The site on this Rhodoferax sp. tetratricopeptide repeat protein posed a mixed chemical problem: a binder had to cover nonpolar side chains on helices and loops while accommodating the charged and amide groups among them. All structures and binding effects described here came from computation, not experiment.

Target sequence: MVLSHPLFVWEDAEKLVKGRDDAAGAYRIYYNRGTERASLGMLDAAVGDYQRAIVLNPDFAESFGNLGAAYAQLGVWDKAIAALRQAIKITDKSGRTFASAHGNLGTVYFRQGQWDSSVAAFTTALEISRTEGKEPTPRDIHGRAQAYEKSGDMQRAQADYRVSCRLANRGCDKVVH

Starting minibinder, 72 residues: MSKKLTLEELIKVIKELIEEVKKDPSVVLSPEFQEKMEDVNKQFSKVSSSDELFEKFYELAKLIKEAEEKLQ

Modelled complex:
């Protein structure tokens, strides 16, 4: 097996996929280009790529999850929530879990000022990680700490800030000693 | 369908496409169907959103994939 170089510049991915419209796996080309575009801040272009990936493989929940994350970065909260809920629905049907989709919901609820919904969504993401034997995801534990703080639950906020500080140097200035 | 649609109108269009594919899966290969799908994708970005919109879009995408697999 030959280890491949990247076969093309991402801007050319659409031309390659059009020549292989019936090829298995074409959805990953659009998904991967969407992820690269999102990392470059090209969020509207990333949305288009994720939509194409969904049409080509609607059971690839990650396309819906990343679509939701892109909408969240664009500040389009209702689309972000709906896409993330669809991603979770797909994984629930297949008996899988999707921790990052729940964490992204936690972020969207926090940005909307829905502190209790934010706490609940981050808690679900963190419980999935714990059940898998993993350390808490720093973004999720730090996000829950912030949501607890905003909702006035300072004891739980402090406990979560201690964890996020230990794991990722996040929120250390919030820890009271 | 070059005119802007409301959310409810777009959901109705998607539901009609679902029924078209259920009645005759071969329509997914037609240029007319492909043009309708392109219009759906354009309208998708212009409307507000709901869980029903994403649910119906997912359902349509599954039917298209299943139809294409049967027609190989």
């Amino acid at each position: 097996m030959v280890l491949s170089h990247p076969l093309f510049v991402w801007e050319d991915a659409e031309k390659l996929v059009k020549g292989r419209d019936d090829a298995a796996g074409a959805y990953r080309i659009y998904y991967n280009r969407g992820t690269e575009r999102a990392s470059l801040g090209m969020l509207d272009a990333a949305v288009g790529d994720y939509q194409r990936a969904i049409v080509l493989n609607p059971d690839f929940a990650e396309s819906f999850g990343n679509l939701g994350a892109a909408y969240a970065q664009l500040g389009v909260w209702d689309k972000a929530i709906a896409a993330l809920r669809q991603a979770i629905k797909i994984t629930d049907k297949s008996g899988r879990t999707f921790a990052s989709a729940h964490g992204n919901l936690g972020t969207v609820y926090f940005r909307q000022g829905q502190w209790d919904s934010s706490v609940a969504a981050f808690t679900t993401a963190l419980e999935i990680s714990r059940t898998e034997g993993k350390e808490p995801t720093p973004r999720d534990i730090h996000g829950r700490a912030q949501a607890y703080e905003k909702s006035g639950d300072m004891q739980r906020a402090q406990a979560d800030y201690r964890v996020s500080c230990r794991l990722a140097n996040r929120g250390c200035d919030k820890v009271v000693h | 369908m070059s005119k802007k649609l409301t959310l409810e109108e777009l959901i109705k269009v998607i539901k009609e496409l679902i029924e078209e594919v259920k009645k005759d899966p071969s329509v997914v290969l037609s240029p007319e169907f492909q043009e309708k799908m392109e219009d759906v994708n354009k309208q998708f970005s212009k409307v507000s959103s709901s869980d029903e919109l994403f649910e119906k879009f997912y359902e349509l995408a599954k039917l298209i994939k299943e139809a294409e697999e049967k027609l190989q």

The binder's fourth helix made most of the starting interface. Its F54 lay against target F64, L67, A82 and A83, its F57 against target I54 and V55, and its Y58 against target P58, F64, Q86 and I90. Binder D51, E55 and K62 formed salt bridges with target R85, K89 and D59, respectively, while the end of helix 3 and the following loop held target K79.

The first mutant, F57Y with E68N, greatly improved predicted binding and became the incumbent. Binder Y57 kept the packing on target I54 and V55 and added a hydrogen bond to the backbone of target Q51. Position 68 had no steady contact before or after. The new hydroxyl was the likelier cause, although the mutations were not separated here.

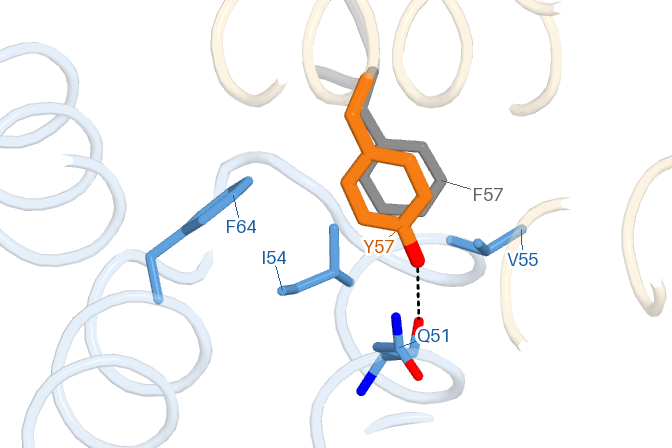
F57Y beside target Q51, I54, V55 and F64, with the old side chain gray, the new one orange and target residues blue. Each close-up shows one of several predicted models, with close polar atoms joined by dashes; the description keeps to bonds found in a majority of the models.

F54S with Y57W sharply reduced predicted binding. No reliable complex emerged. Serine probably left the nonpolar patch around target F64 uncovered, while tryptophan brought extra bulk and removed the hydroxyl that had reached target Q51.

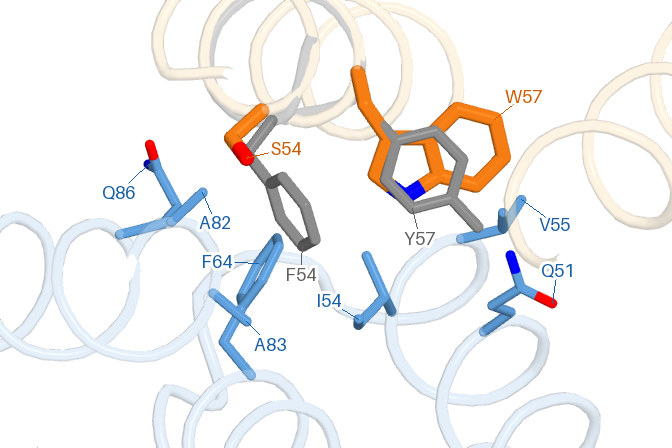
F54S and Y57W, laid onto the earlier pose, near target Q51, I54, V55 and F64.

Predicted binding was also much reduced by N41D. In the incumbent, binder N41 rested on target Q51 and shared a backbone hydrogen bond with it, whereas aspartate only grazed it. Their shapes are similar, which implicated the added charge or the lost amide donor.

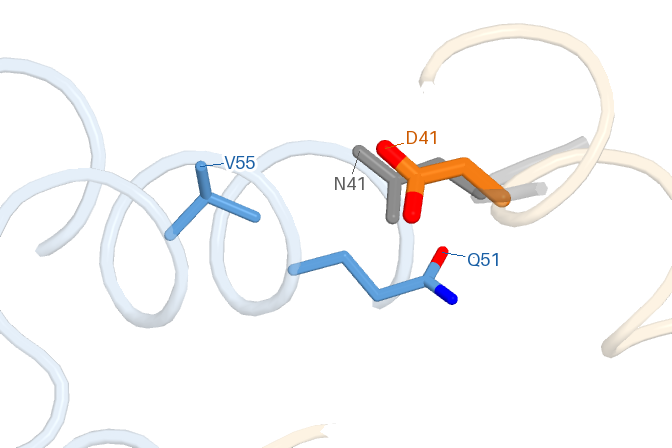
N41D beside target Q51 and V55.

Y57K with Y58D strongly reduced predicted binding, and the binder could not be placed with confidence. Both tyrosines had combined ring packing with hydrogen bonding, to target Q51 and D59 respectively. Charged replacements presumably suited that nonpolar surface poorly, and target D59 may have repelled the aspartate.

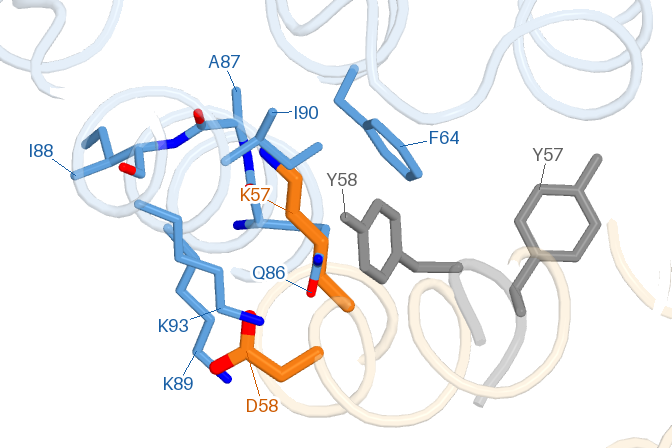
Y58D and Y57K, laid onto the earlier pose, near target F64, Q86, K89 and I90.

With Y58E and K65S, predicted binding fell steeply. The binding geometry became uncertain. Glutamate removed the ring that had covered target P58, F64 and I90, and serine shortened a side chain that had lain along target N57 and P58. Either loss could have contributed.

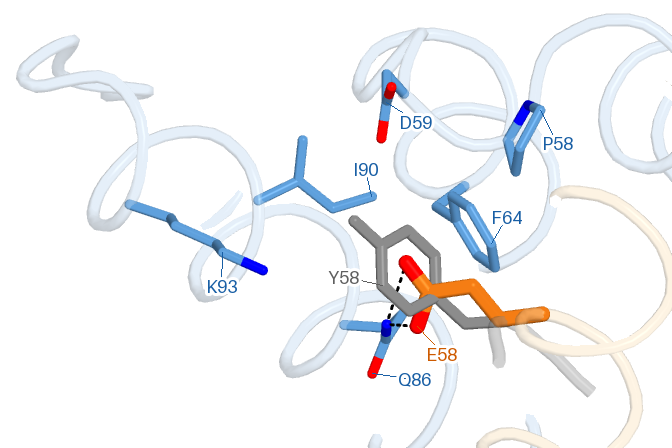
Y58E among target P58, D59, F64, Q86 and I90.

N41H with F54M improved predicted binding, and both were carried forward. Binder H41 still leaned on target Q51, without asparagine's hydrogen bond. Binder M54 retained target F64, A82, A83 and Q86 but gave up L67. Meanwhile, binder Y57 reached target F64 and binder I64 reached target V55. Flexible methionine may have let the helix settle differently, but neither mutation was tested alone.

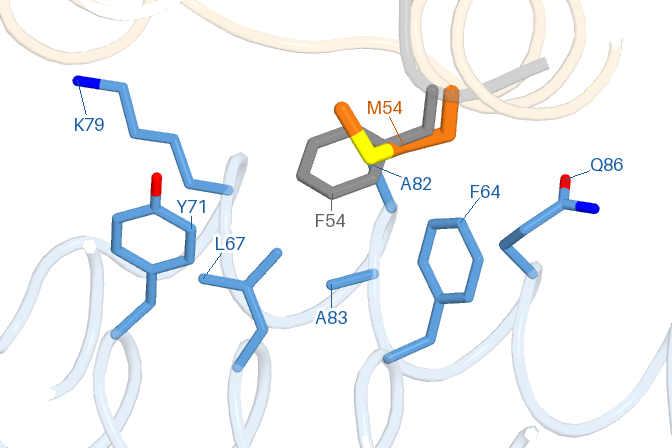
F54M among target F64, L67, A82, A83 and Q86.

S49D greatly reduced predicted binding relative to this new incumbent. Binder S49, in the loop before helix 4, had sat against target K79, and the mutant found no dependable placement. A carboxylate beside lysine might seem attractive, but the loop may have lacked room, and target D78 was also close.

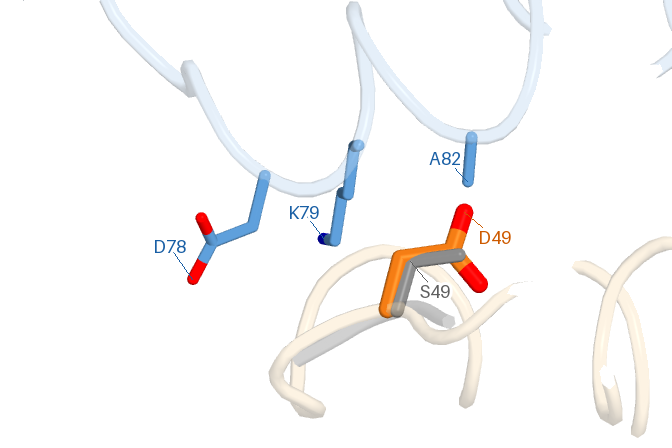
S49D near target D78, K79 and A82.

The neutral alternative, S49N, reduced predicted binding severely too. The serine's fit against target K79 again gave way to an uncertain complex. Charge could not explain both mutants, suggesting a need for serine's small size or its preferred loop geometry.

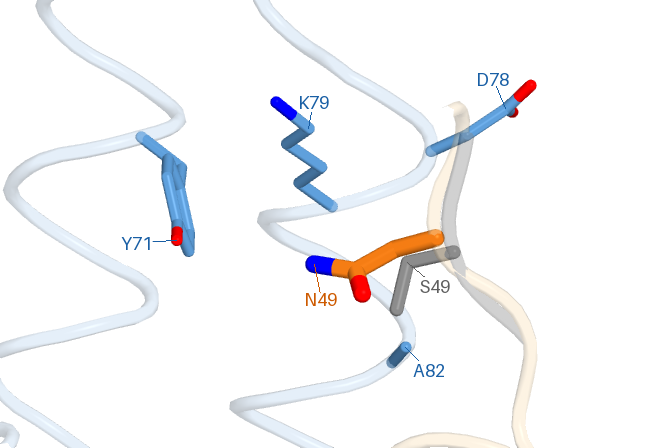
S49N near target Y71, D78, K79 and A82.

Pairing F44I with K46D left predicted binding much reduced, with no trustworthy arrangement of the chains. Binder F44 had made a backbone hydrogen bond with target K79, which binder K46 only brushed. That bond needed no particular side chain, but isoleucine or aspartate might have distorted the helix end presenting it.

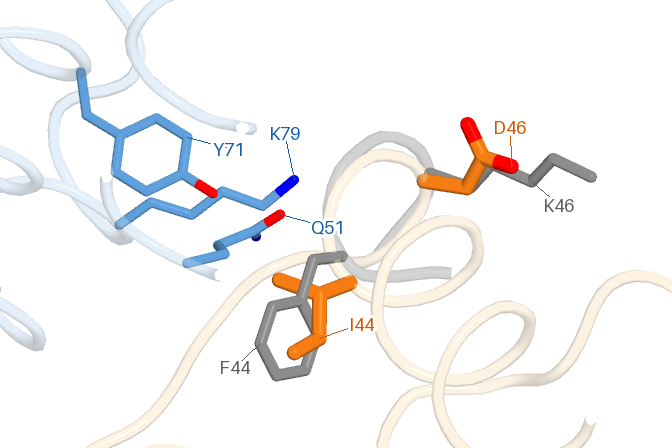
F44I and K46D near target Q51, Y71 and K79.

L63E improved predicted binding and joined the incumbent. Neither leucine nor glutamate at this helix 4 position touched the target steadily. Elsewhere, binder E38 gained a salt bridge with target R52, and binder A61 met target V55. The effect appeared indirect, and the contacts did not reveal its route.

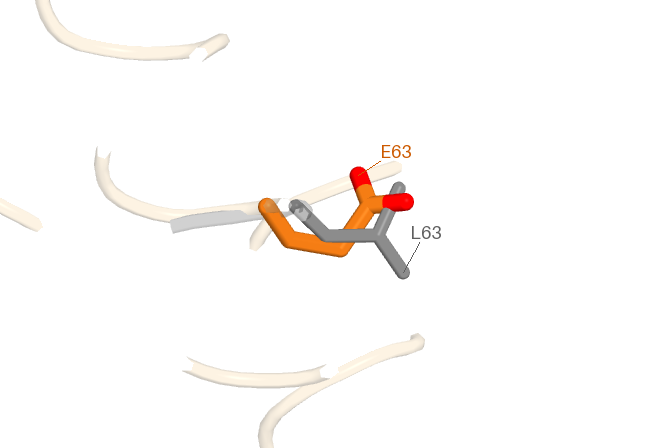
L63E, with no target residue close enough to be drawn.

The reversion Y57F caused a large reduction in predicted binding. Phenylalanine still lay against target I54 and V55 and touched target Q51, but could not hydrogen-bond to its backbone. This mutant isolated the hydroxyl and supported the inference that ring packing alone was an inadequate substitute.

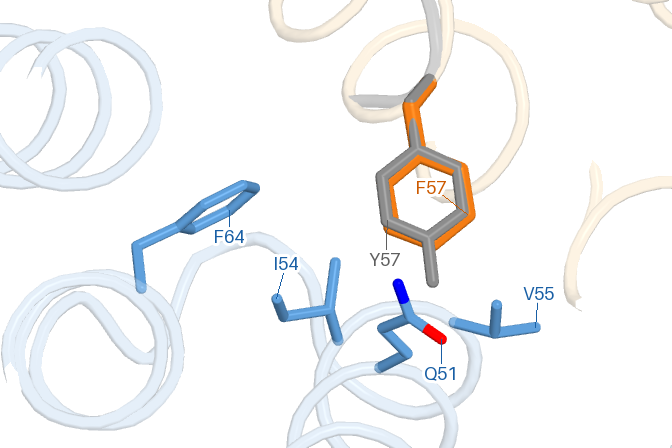
Y57F beside target Q51, I54, V55 and F64.

Predicted binding was heavily reduced by M37F with M54G. No convincing complex remained. Binder M37 had bridged target W10 and V55, where a rigid ring might not have fitted. Glycine stripped away the side chain covering target F64, A82 and A83 and probably loosened helix 4.

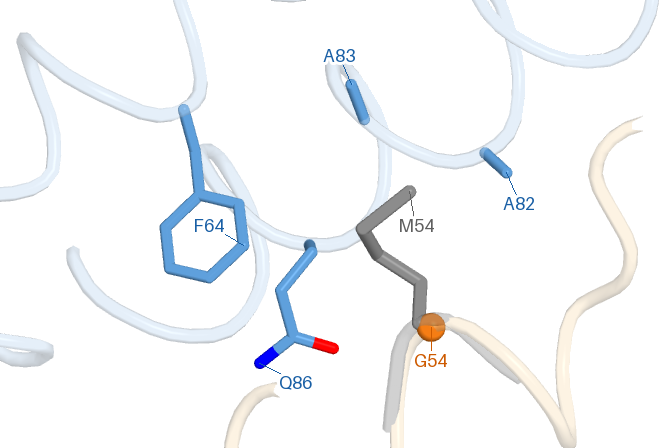
M54G, laid onto the earlier pose, near target F64, A82, A83 and Q86.

Y58I with I64F greatly reduced predicted binding, leaving the binder's position unresolved. Isoleucine, though nonpolar, offered neither tyrosine's broad face nor its hydrogen bond to target D59. Phenylalanine may also have crowded target F8 and V55, where binder I64 had nestled.

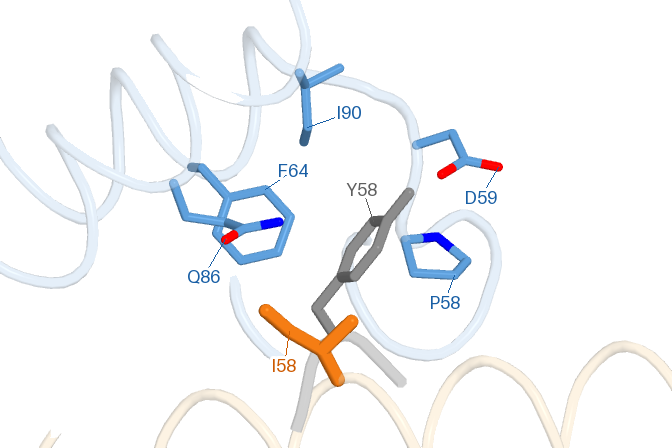
Y58I among target P58, D59, F64, Q86 and I90.

For Q34E with H41N, predicted binding was sharply reduced. Binder Q34 and H41 had both rested on target W10; afterwards E34 had no steady partner and N41 touched only target Q51. The salt bridge from binder E38 to target R52 disappeared too. Poorer coverage of the tryptophan was a plausible cause, attributable to either mutation or both.

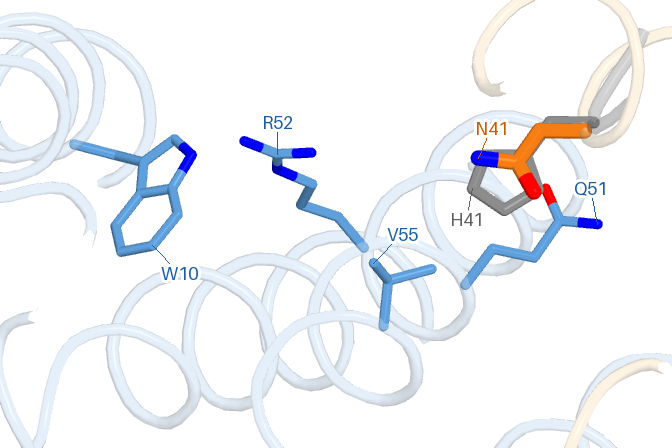
H41N near target W10, Q51, R52 and V55.

D51P reduced predicted binding by a wide margin. Binder D51 had paired with target R85, whereas proline carried no charge and scarcely reached target A82. Binder E38 and A61 also lost target R52 and V55, respectively, suggesting that the disturbance spread beyond the start of helix 4.

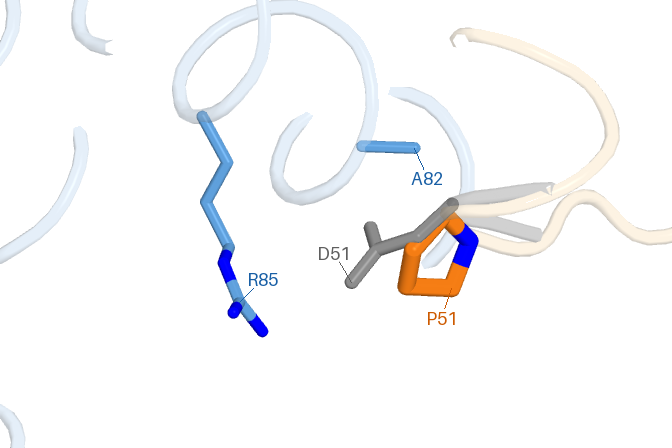
D51P beside target A82 and R85.

L29F reduced predicted binding, though less drastically. Binder L29, on helix 2, had contacted target P6 and L7, and phenylalanine kept both while adding target F8. The contacts did not explain the decline.

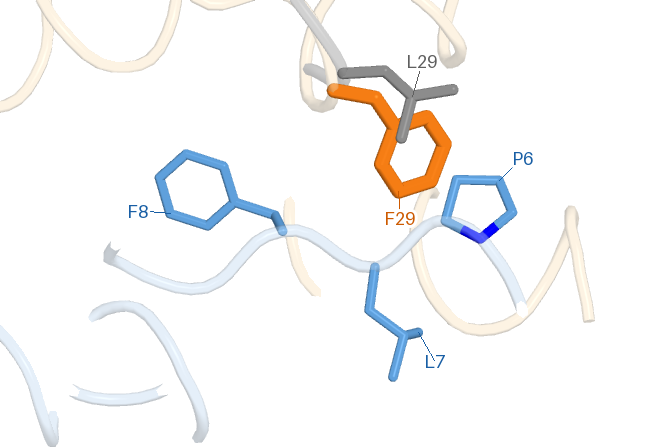
L29F beside target P6, L7 and F8.

Together, M54I and Y57L strongly reduced predicted binding and gave no well-defined complex. Leucine could not reproduce the tyrosine's hydrogen bond to target Q51, and branched isoleucine may have fitted the patch around target F64 less well than methionine or phenylalanine had.

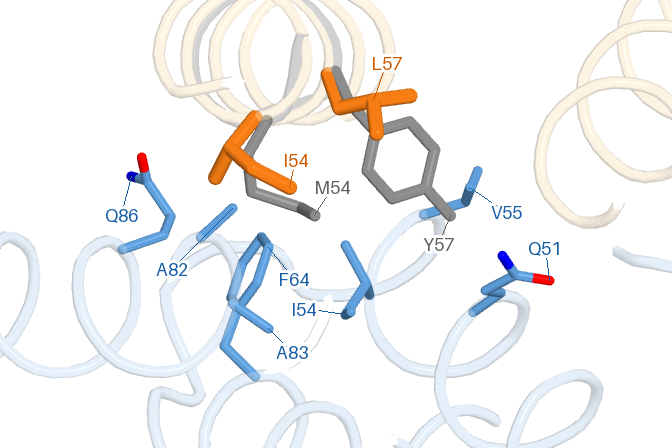
M54I and Y57L, laid onto the earlier pose, near target Q51, V55, F64 and A83.

Predicted binding was greatly reduced with L29M and I64P. The model could not settle on a placement. Proline probably disrupted helix 4 where binder I64 had met target F8 and V55, while methionine's effect beside target P6 and L7 could not be separated out.

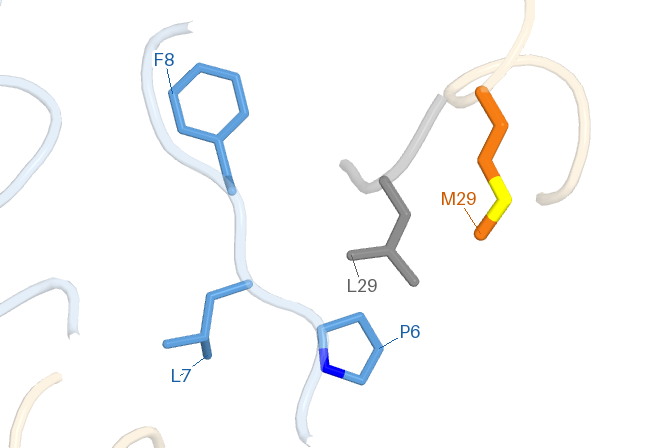
L29M, laid onto the earlier pose, beside target P6, L7 and F8.

The best design was therefore the incumbent established by L63E, carrying N41H, F54M, F57Y, L63E and E68N. Its interface was confidently modelled, and its predicted binding was greatly improved over the start.

Final sequence: MSKKLTLEELIKVIKELIEEVKKDPSVVLSPEFQEKMEDVHKQFSKVSSSDELMEKYYELAKEIKEANEKLQ

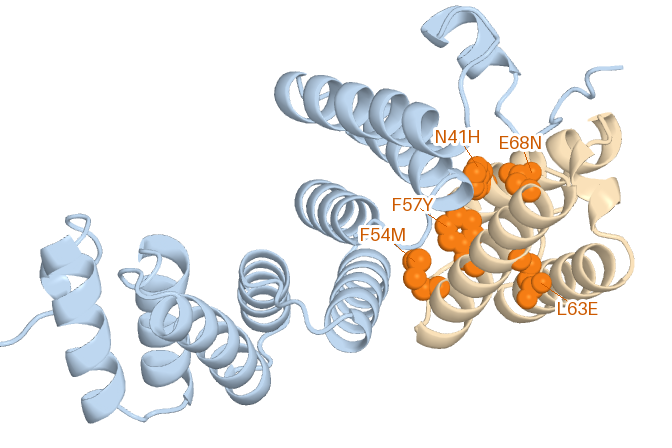
The final complex, with the target pale blue, the binder pale orange and side chains that differ from the start as orange spheres.

The predictions favored an interface built on binder helix 4. The clearest preference there was tyrosine at 57, covering target I54 and V55 while hydrogen-bonding to the backbone of target Q51. Paired mutations supported, less directly, a sizeable nonpolar residue such as methionine at 54 and tyrosine at 58, both against target F64. Around this core, the favored binder had serine at 49 beside target K79 and aspartate at 51 opposite target R85. Its Q34, M37, E38 and H41 gathered around target W10, and its L29, I64 and N68 met the target's P6 to F8 loop. Glutamate was preferred at binder position 63 despite having no steady contact.

The predictions disfavored losing the hydroxyl at binder position 57, larger side chains at 49, aspartate at 41, phenylalanine at 29 and proline in helix 4, along with combinations that put a very small residue at 54 or removed the ring at 58.